Minibinder variants against a stress-response A/B barrel protein

The binder covers a surface where helices meet β-strands on a stress-response A/B barrel domain-containing protein from Verrucomicrobiota. This patch mixes aromatic, aliphatic and charged side chains.

Target sequence: MVHHICQLQTYDRVNPEAIETIMVETRIRLLKIPEVSNLRVGKRIDKVHNPFTLFFSYDVDNMEKLRQVHDSAVYIQFQRQIIEPNVSWVDARNYEMEPGKDVAYS

Starting binder, 92 residues: SIPRYTDEQVRTAAAEQLAEARRRQGPASGSFASVSLAEVRVNVKKALLKYAGDLKAAMRRLGDYYAFFPYDDREAPDYVEAVVAIVRDLLQ

The predicted pose of the binder on its target:
Amino acid sequence: MVHHICQLQTYDRVNPEAIETIMVETRIRLLKIPEVSNLRVGKRIDKVHNPFTLFFSYDVDNMEKLRQVHDSAVYIQFQRQIIEPNVSWVDARNYEMEPGKDVAYS
Amino acid sequence: SIPRYTDEQVRTAAAEQLAEARRRQGPASGSFASVSLAEVRVNVKKALLKYAGDLKAAMRRLGDYYAFFPYDDREAPDYVEAVVAIVRDLLQ
């Protein structure tokens, strides 16, 4: 399983109301993508040494599924309509996960 | 505004700065599949505007970030050609 994290630097003109709109649109659009699971969206608390105003992250089964997400019309339209107008830099990272090991034993 | 660069100028600078970044950072261990071209477009546009008139600096910024992302197979564009295509589109 792969975890994909995007940290987003917004333009200075993007105010707190616009950030909330970006977060809402991210949830609405990305939750329509079948390969996407465990979506998280968050906004920055502390500006000190953190240029990324907000982030989103999600899980996919493997790297091929991640490619399919990124090639989907829904994802491309999300990037064009929501990200490009508001975001000046995207920092994306991928992590291999072992979800069966990230659970409490009883 | 973004200066008018030719495809060859972009290809040369992107390839040179990617190779330079890989030399500094070591061998790539990245994945073939993960890079969204739409996200690359956001970053390419930013770099070209920030470093207008200095293509080498723009490509260095991009190369430092993308040095570990894949490259080539027959079904996916490599980084250099993706950047060339994106810049061509941005200049239209």

At the start, the binder's second helix reaches from the target's helical Tyr75, Gln79 and Glu84 to the strand carrying Trp89 and Val90. Its third helix also lies against that strand, and a loop meets target His70. All structures and binding outcomes here come from computation, and none has been measured. Each mutant is made from, and compared with, the best design so far, called the incumbent.

1. Glu39His with Phe68Gln is more likely to bind, by the model. In the binder's second helix, His39 keeps glutamate's hydrogen bond to target Tyr75 and its contact with Val90, and packs against Tyr75 and Ala92 in place of Gln79. In the third helix, Gln68 hydrogen-bonds to target Arg93, where phenylalanine had no steady partner. Either mutation could account for the gain, and both are carried forward.

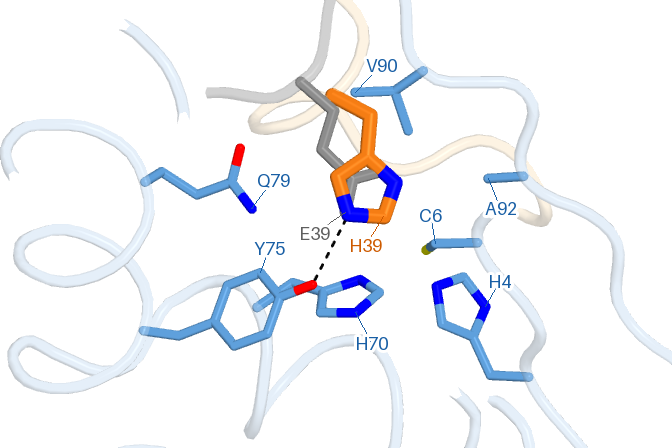
Glu39His near target Tyr75, Gln79, Val90 and Ala92, with the old side chain gray, the new one orange and target residues blue. The close-ups each come from a single predicted structure, whose polar contacts are dashed; the description keeps to bonds found in a majority of the models.

2. Ser34Asp makes binding less likely in the model, and the incumbent stays. In the incumbent, this loop serine makes a backbone hydrogen bond with target Asn94, whereas aspartate rests against target Met63. Trading a hydrogen bond for a charge beside a nonpolar side chain may be the cost.

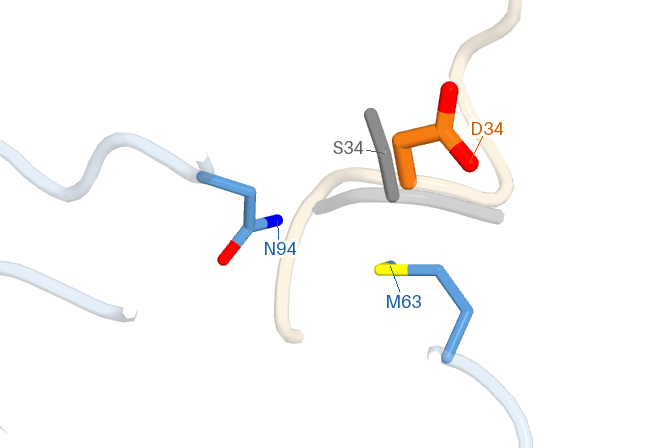
Ser34Asp with target Met63 and Asn94.

3. His39Asp is far less likely to bind, by the model, and is dropped. Histidine hydrogen-bonds to target Tyr75 and fits against Tyr75, Val90 and Ala92, but the mutant cannot be placed reliably on the target. A short carboxylate plausibly lacks both the reach of glutamate and the packing surface of histidine.

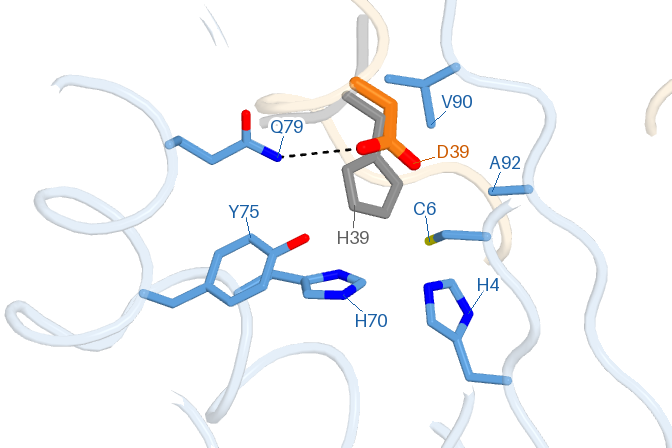
His39Asp among target Tyr75, Gln79, Val90 and Ala92.

4. With Asn43Phe, predicted binding becomes far less likely, so asparagine stays. From the second helix, it lies against target Trp89 and hydrogen-bonds to the backbone of Val90. The mutant has no dependable bound arrangement, perhaps because phenylalanine adds bulk and cannot bond to the strand's backbone.

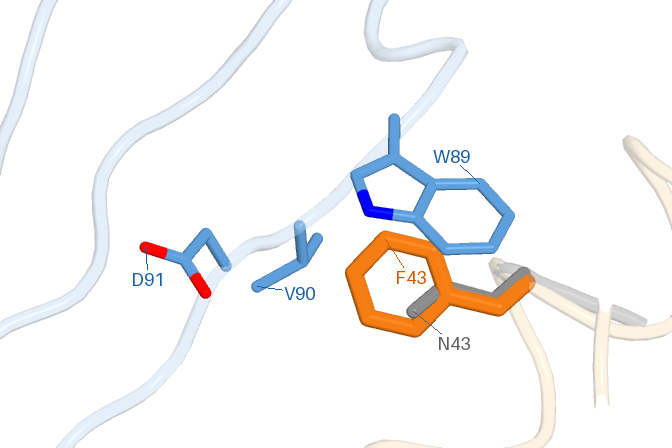
Asn43Phe laid onto the earlier design's pose, beside target Trp89, Val90 and Asp91.

5. The model finds Val42Trp far less likely to bind, and it is set aside. Valine, on the second helix, nestles against target Val87 and Val90. How the mutant would sit is uncertain, but an indole ring is probably too large for this nonpolar spot.

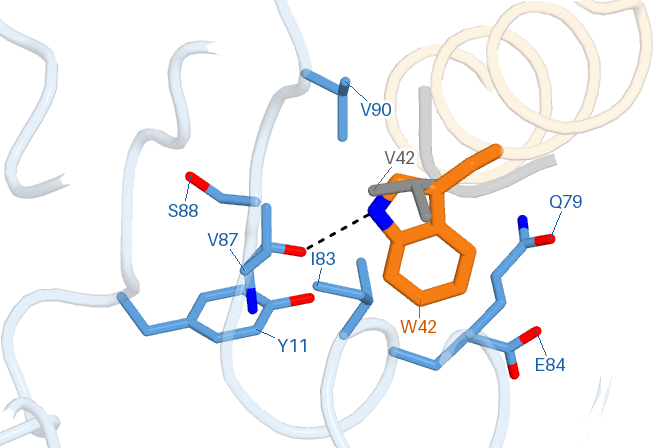
Val42Trp with target Ile83, Glu84, Val87 and Val90.

6. Arg41Leu leaves the design far less likely to bind, by the model, and is not kept. This second-helix arginine lies along target Arg80 and Glu84, forming a salt bridge with the latter despite the like charge of the former. The leucine mutant yields no convincing complex, which suggests that the salt bridge outweighs any repulsion.

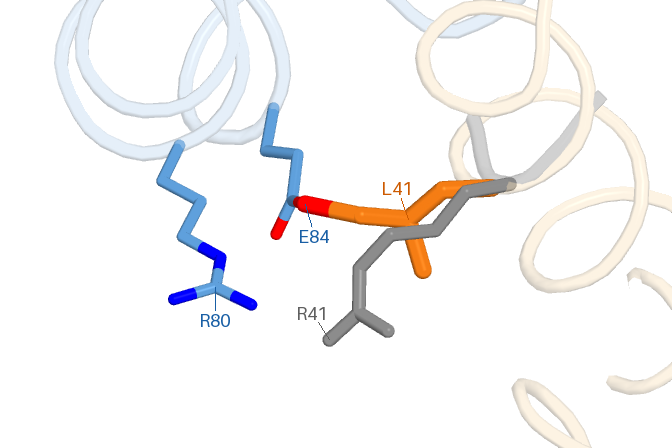
Arg41Leu beside target Arg80 and Glu84.

7. Ser34Ile together with Asn43Ile is computed to be far less likely to bind, and neither is retained. The original residues hydrogen-bond to target Asn94 and Val90 respectively, while the mutant has no trustworthy placement. The effects cannot be separated, though the result agrees with mutant 4 in suggesting that binder position 43 needs a polar group.

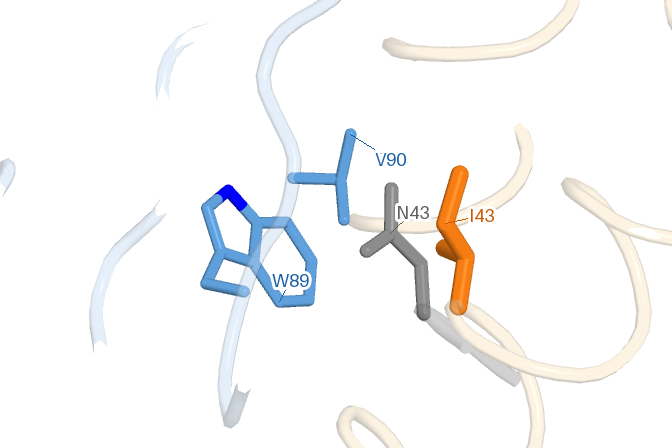
Asn43Ile with target Trp89 and Val90.

8. Ala38Ser plus Arg41Trp is far less likely to bind, by the model, leaving the incumbent in place. Binder Ala38 sits against target Tyr75 and Gln79, and binder Arg41 pairs with target Glu84. No reliable complex emerges for the mutant. Losing the salt bridge could be enough, as mutant 6 suggests, so serine's own effect is unknown.

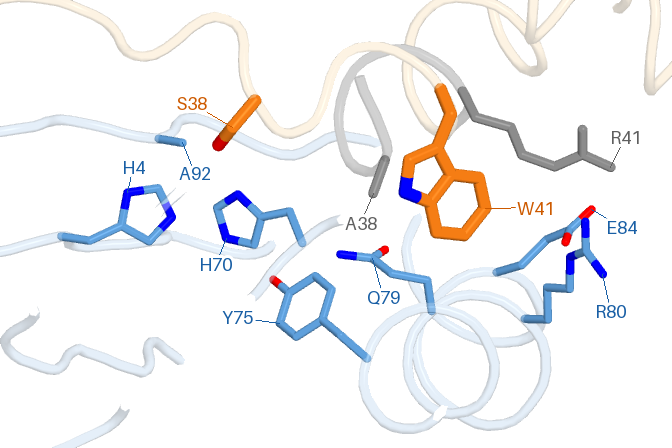
Arg41Trp and Ala38Ser near target Tyr75, Gln79, Arg80 and Glu84.

9. Lys46Gly is far more likely to bind, by the model, and becomes the incumbent. The second-helix lysine leans on target Ser88 and Trp89, while glycine only grazes Tyr11 and Ser88. Binder Val42 gains contact with target Ile83, and binder Lys45 gains packing and a salt bridge with target Glu84. Binder Tyr65 loses a hydrogen bond to target Asp91, and binder Phe69 leaves target Arg93. Glycine usually destabilizes helices, but removing a long side chain here may let this one settle closer.

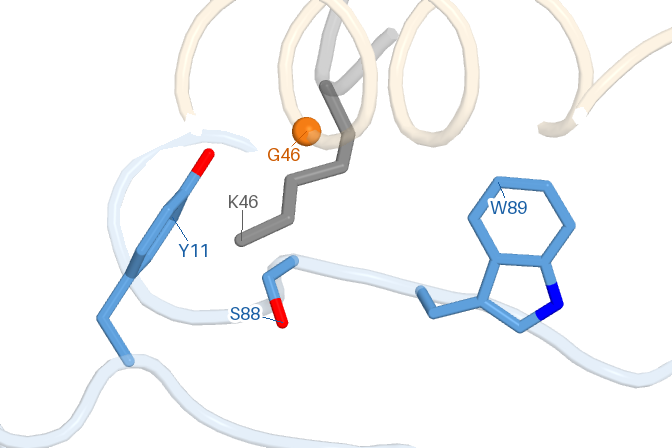
Lys46Gly with target Tyr11, Ser88 and Trp89.

10. Lys45Arg is about as likely to bind as the incumbent in the model, so lysine stays. Arginine preserves the packing and salt bridge with target Glu84 and adds hydrogen bonds to target Tyr11 and the Glu84 backbone. It also approaches target Arg13, whose like charge may cancel the benefit.

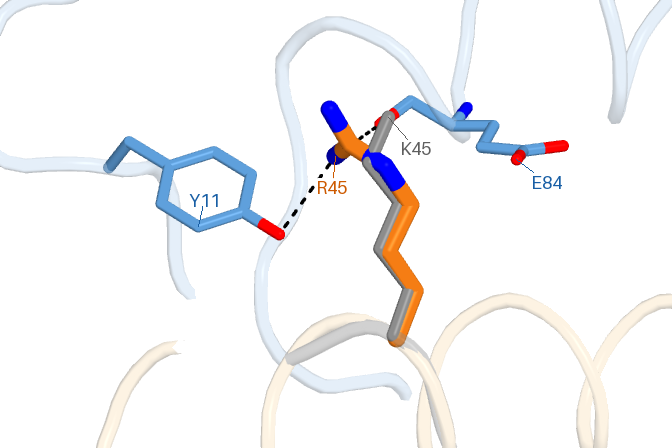
Lys45Arg beside target Tyr11 and Glu84.

11. Combining Gly46Glu and Gln68Asn makes binding far less likely, by the model, and both are discarded. Glutamate presses on target Ser88 and Trp89 as lysine did, while the shorter asparagine loses the hydrogen bond to target Arg93. Binder Tyr65 regains its bond to target Asp91, but binder Val42 loses its packing with target Ile83 and Glu84, as does binder Lys45 with Glu84. This partial reversal of mutant 9 points to bulk at position 46, although either mutation may contribute.

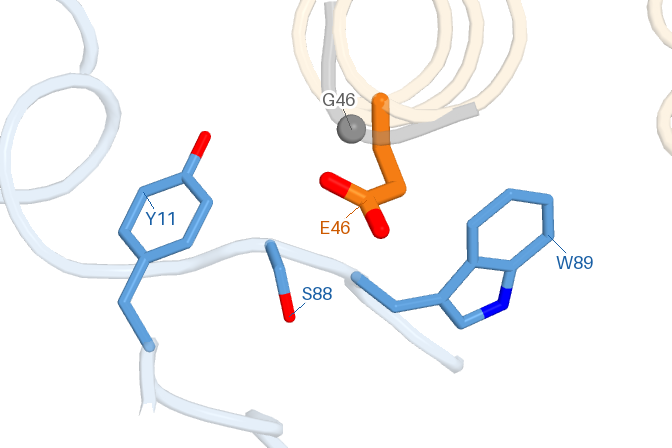
Gly46Glu with target Tyr11, Ser88 and Trp89.

12. Val42Thr leaves the predicted likelihood of binding about the same, and valine is retained. Threonine keeps contact with target Val87 and Val90 but gives up Ile83 and Glu84. Its valine-like size and branching may explain why it is tolerated where tryptophan is not.

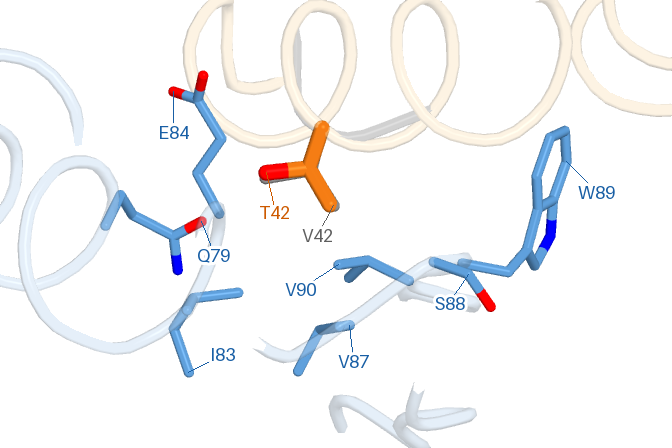
Val42Thr among target Ile83, Glu84, Val87 and Val90.

13. Arg41Leu, now on the incumbent carrying Gly46, is again far less likely to bind, by the model. Leucine finds no lasting contact to replace those with target Arg80 and Glu84, and binder Lys45 also loses its salt bridge. Binder Tyr65 and Phe69 recover their contacts with target Asp91 and Arg93, apparently too little to offset losing both charge pairs at Glu84.

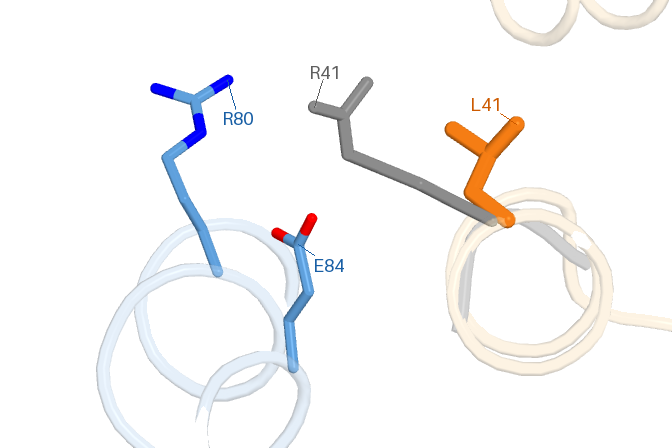
Arg41Leu with target Arg80 and Glu84.

14. By the model, Ser36Tyr is about equally likely to bind, and it is not adopted. This loop position switches from target His70 to Met63. Binder Phe32 and Val35 also reach Met63, and Val35 meets target Leu66. Meanwhile, binder Ala38 and His39 lose packing with target Gln79 and Tyr75 respectively, and binder Arg41 moves away from the charge of target Arg80. The gains and losses seem to balance.

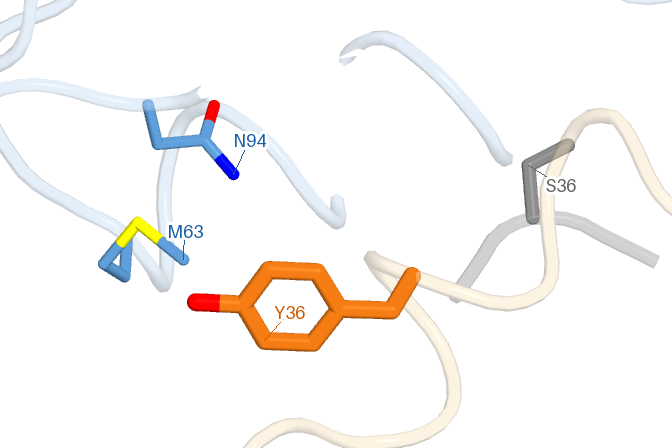
Ser36Tyr near target Met63 and Asn94, with the old binder laid onto the new pose.

15. Pro70Val is more likely to bind, by the model, and is carried forward. Neither residue at this binder loop position touches the target consistently, so contacts do not explain the gain. A change in the loop's backbone freedom is one possibility.

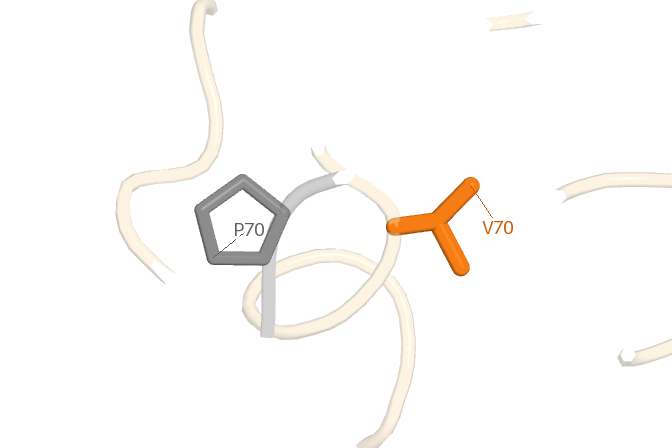
Pro70Val, with no target residue close enough to be drawn.

16. Lys45Arg, repeated with Val70 in the binder, makes modelled binding neither clearly more nor less likely, and the incumbent stands. Arginine again keeps the salt bridge to target Glu84 and adds hydrogen bonds to its backbone and to target Tyr11, possibly offset by nearby target Arg13.

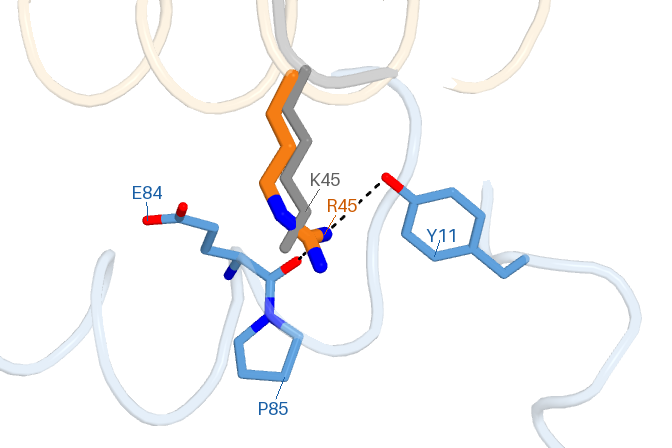
Lys45Arg with target Tyr11, Glu84 and Pro85.

17. Ala33Ile is about as likely to bind as the incumbent, by the model, and alanine remains. Both side chains merely brush target Arg67 from the binder's loop, so the added nonpolar surface appears to go unused.

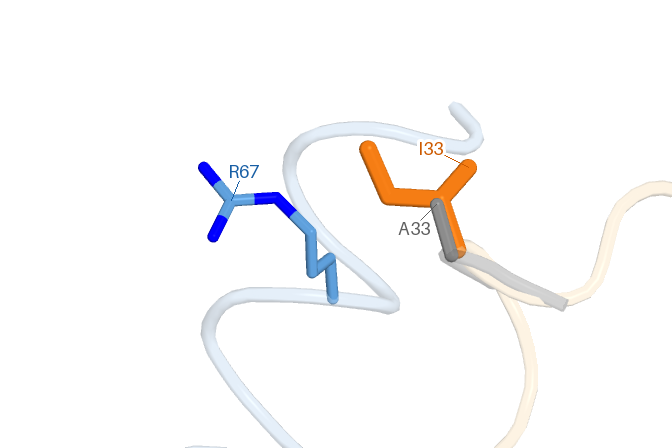
Ala33Ile beside target Arg67.

The best design overall is mutant 15, which carries Glu39His, Lys46Gly, Phe68Gln and Pro70Val. It has a confidently predicted interface and is far more likely to bind than the start, by the model.

Final sequence: SIPRYTDEQVRTAAAEQLAEARRRQGPASGSFASVSLAHVRVNVKGALLKYAGDLKAAMRRLGDYYAQFVYDDREAPDYVEAVVAIVRDLLQ

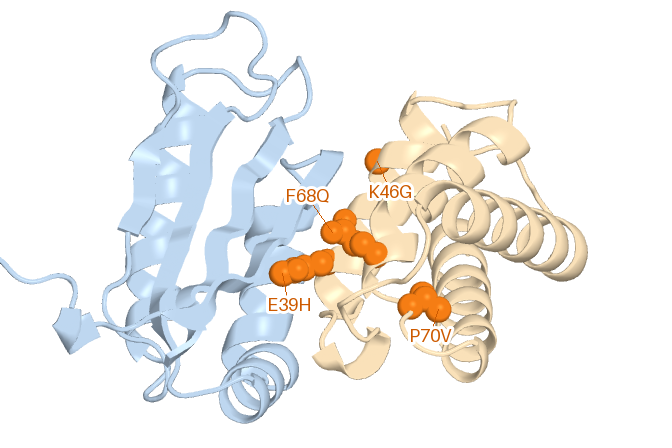
The whole final complex, with the target pale blue, the binder pale orange and side chains that differ from the start as orange spheres.

The predictions favor a binder whose second helix carries most of the interface. They favor positive side chains facing target Glu84, with arginine at binder position 41 and lysine or arginine at 45. Position 42 suits a small branched residue against target Val87 and Val90, position 43 an asparagine that bonds to the Val90 backbone, and position 46 a glycine. Binder His39 and Gln68, favored as a pair, hydrogen-bond to target Tyr75 and Arg93, and valine is preferred to proline at loop position 70. Binder Arg61, Leu62 and Tyr65 cover target Trp89, though no mutant tests them.

The predictions argue against aspartate at binder positions 34 and 39, nonpolar replacements at 41 and 43, a large aromatic ring at 42 and, probably, long side chains at 46.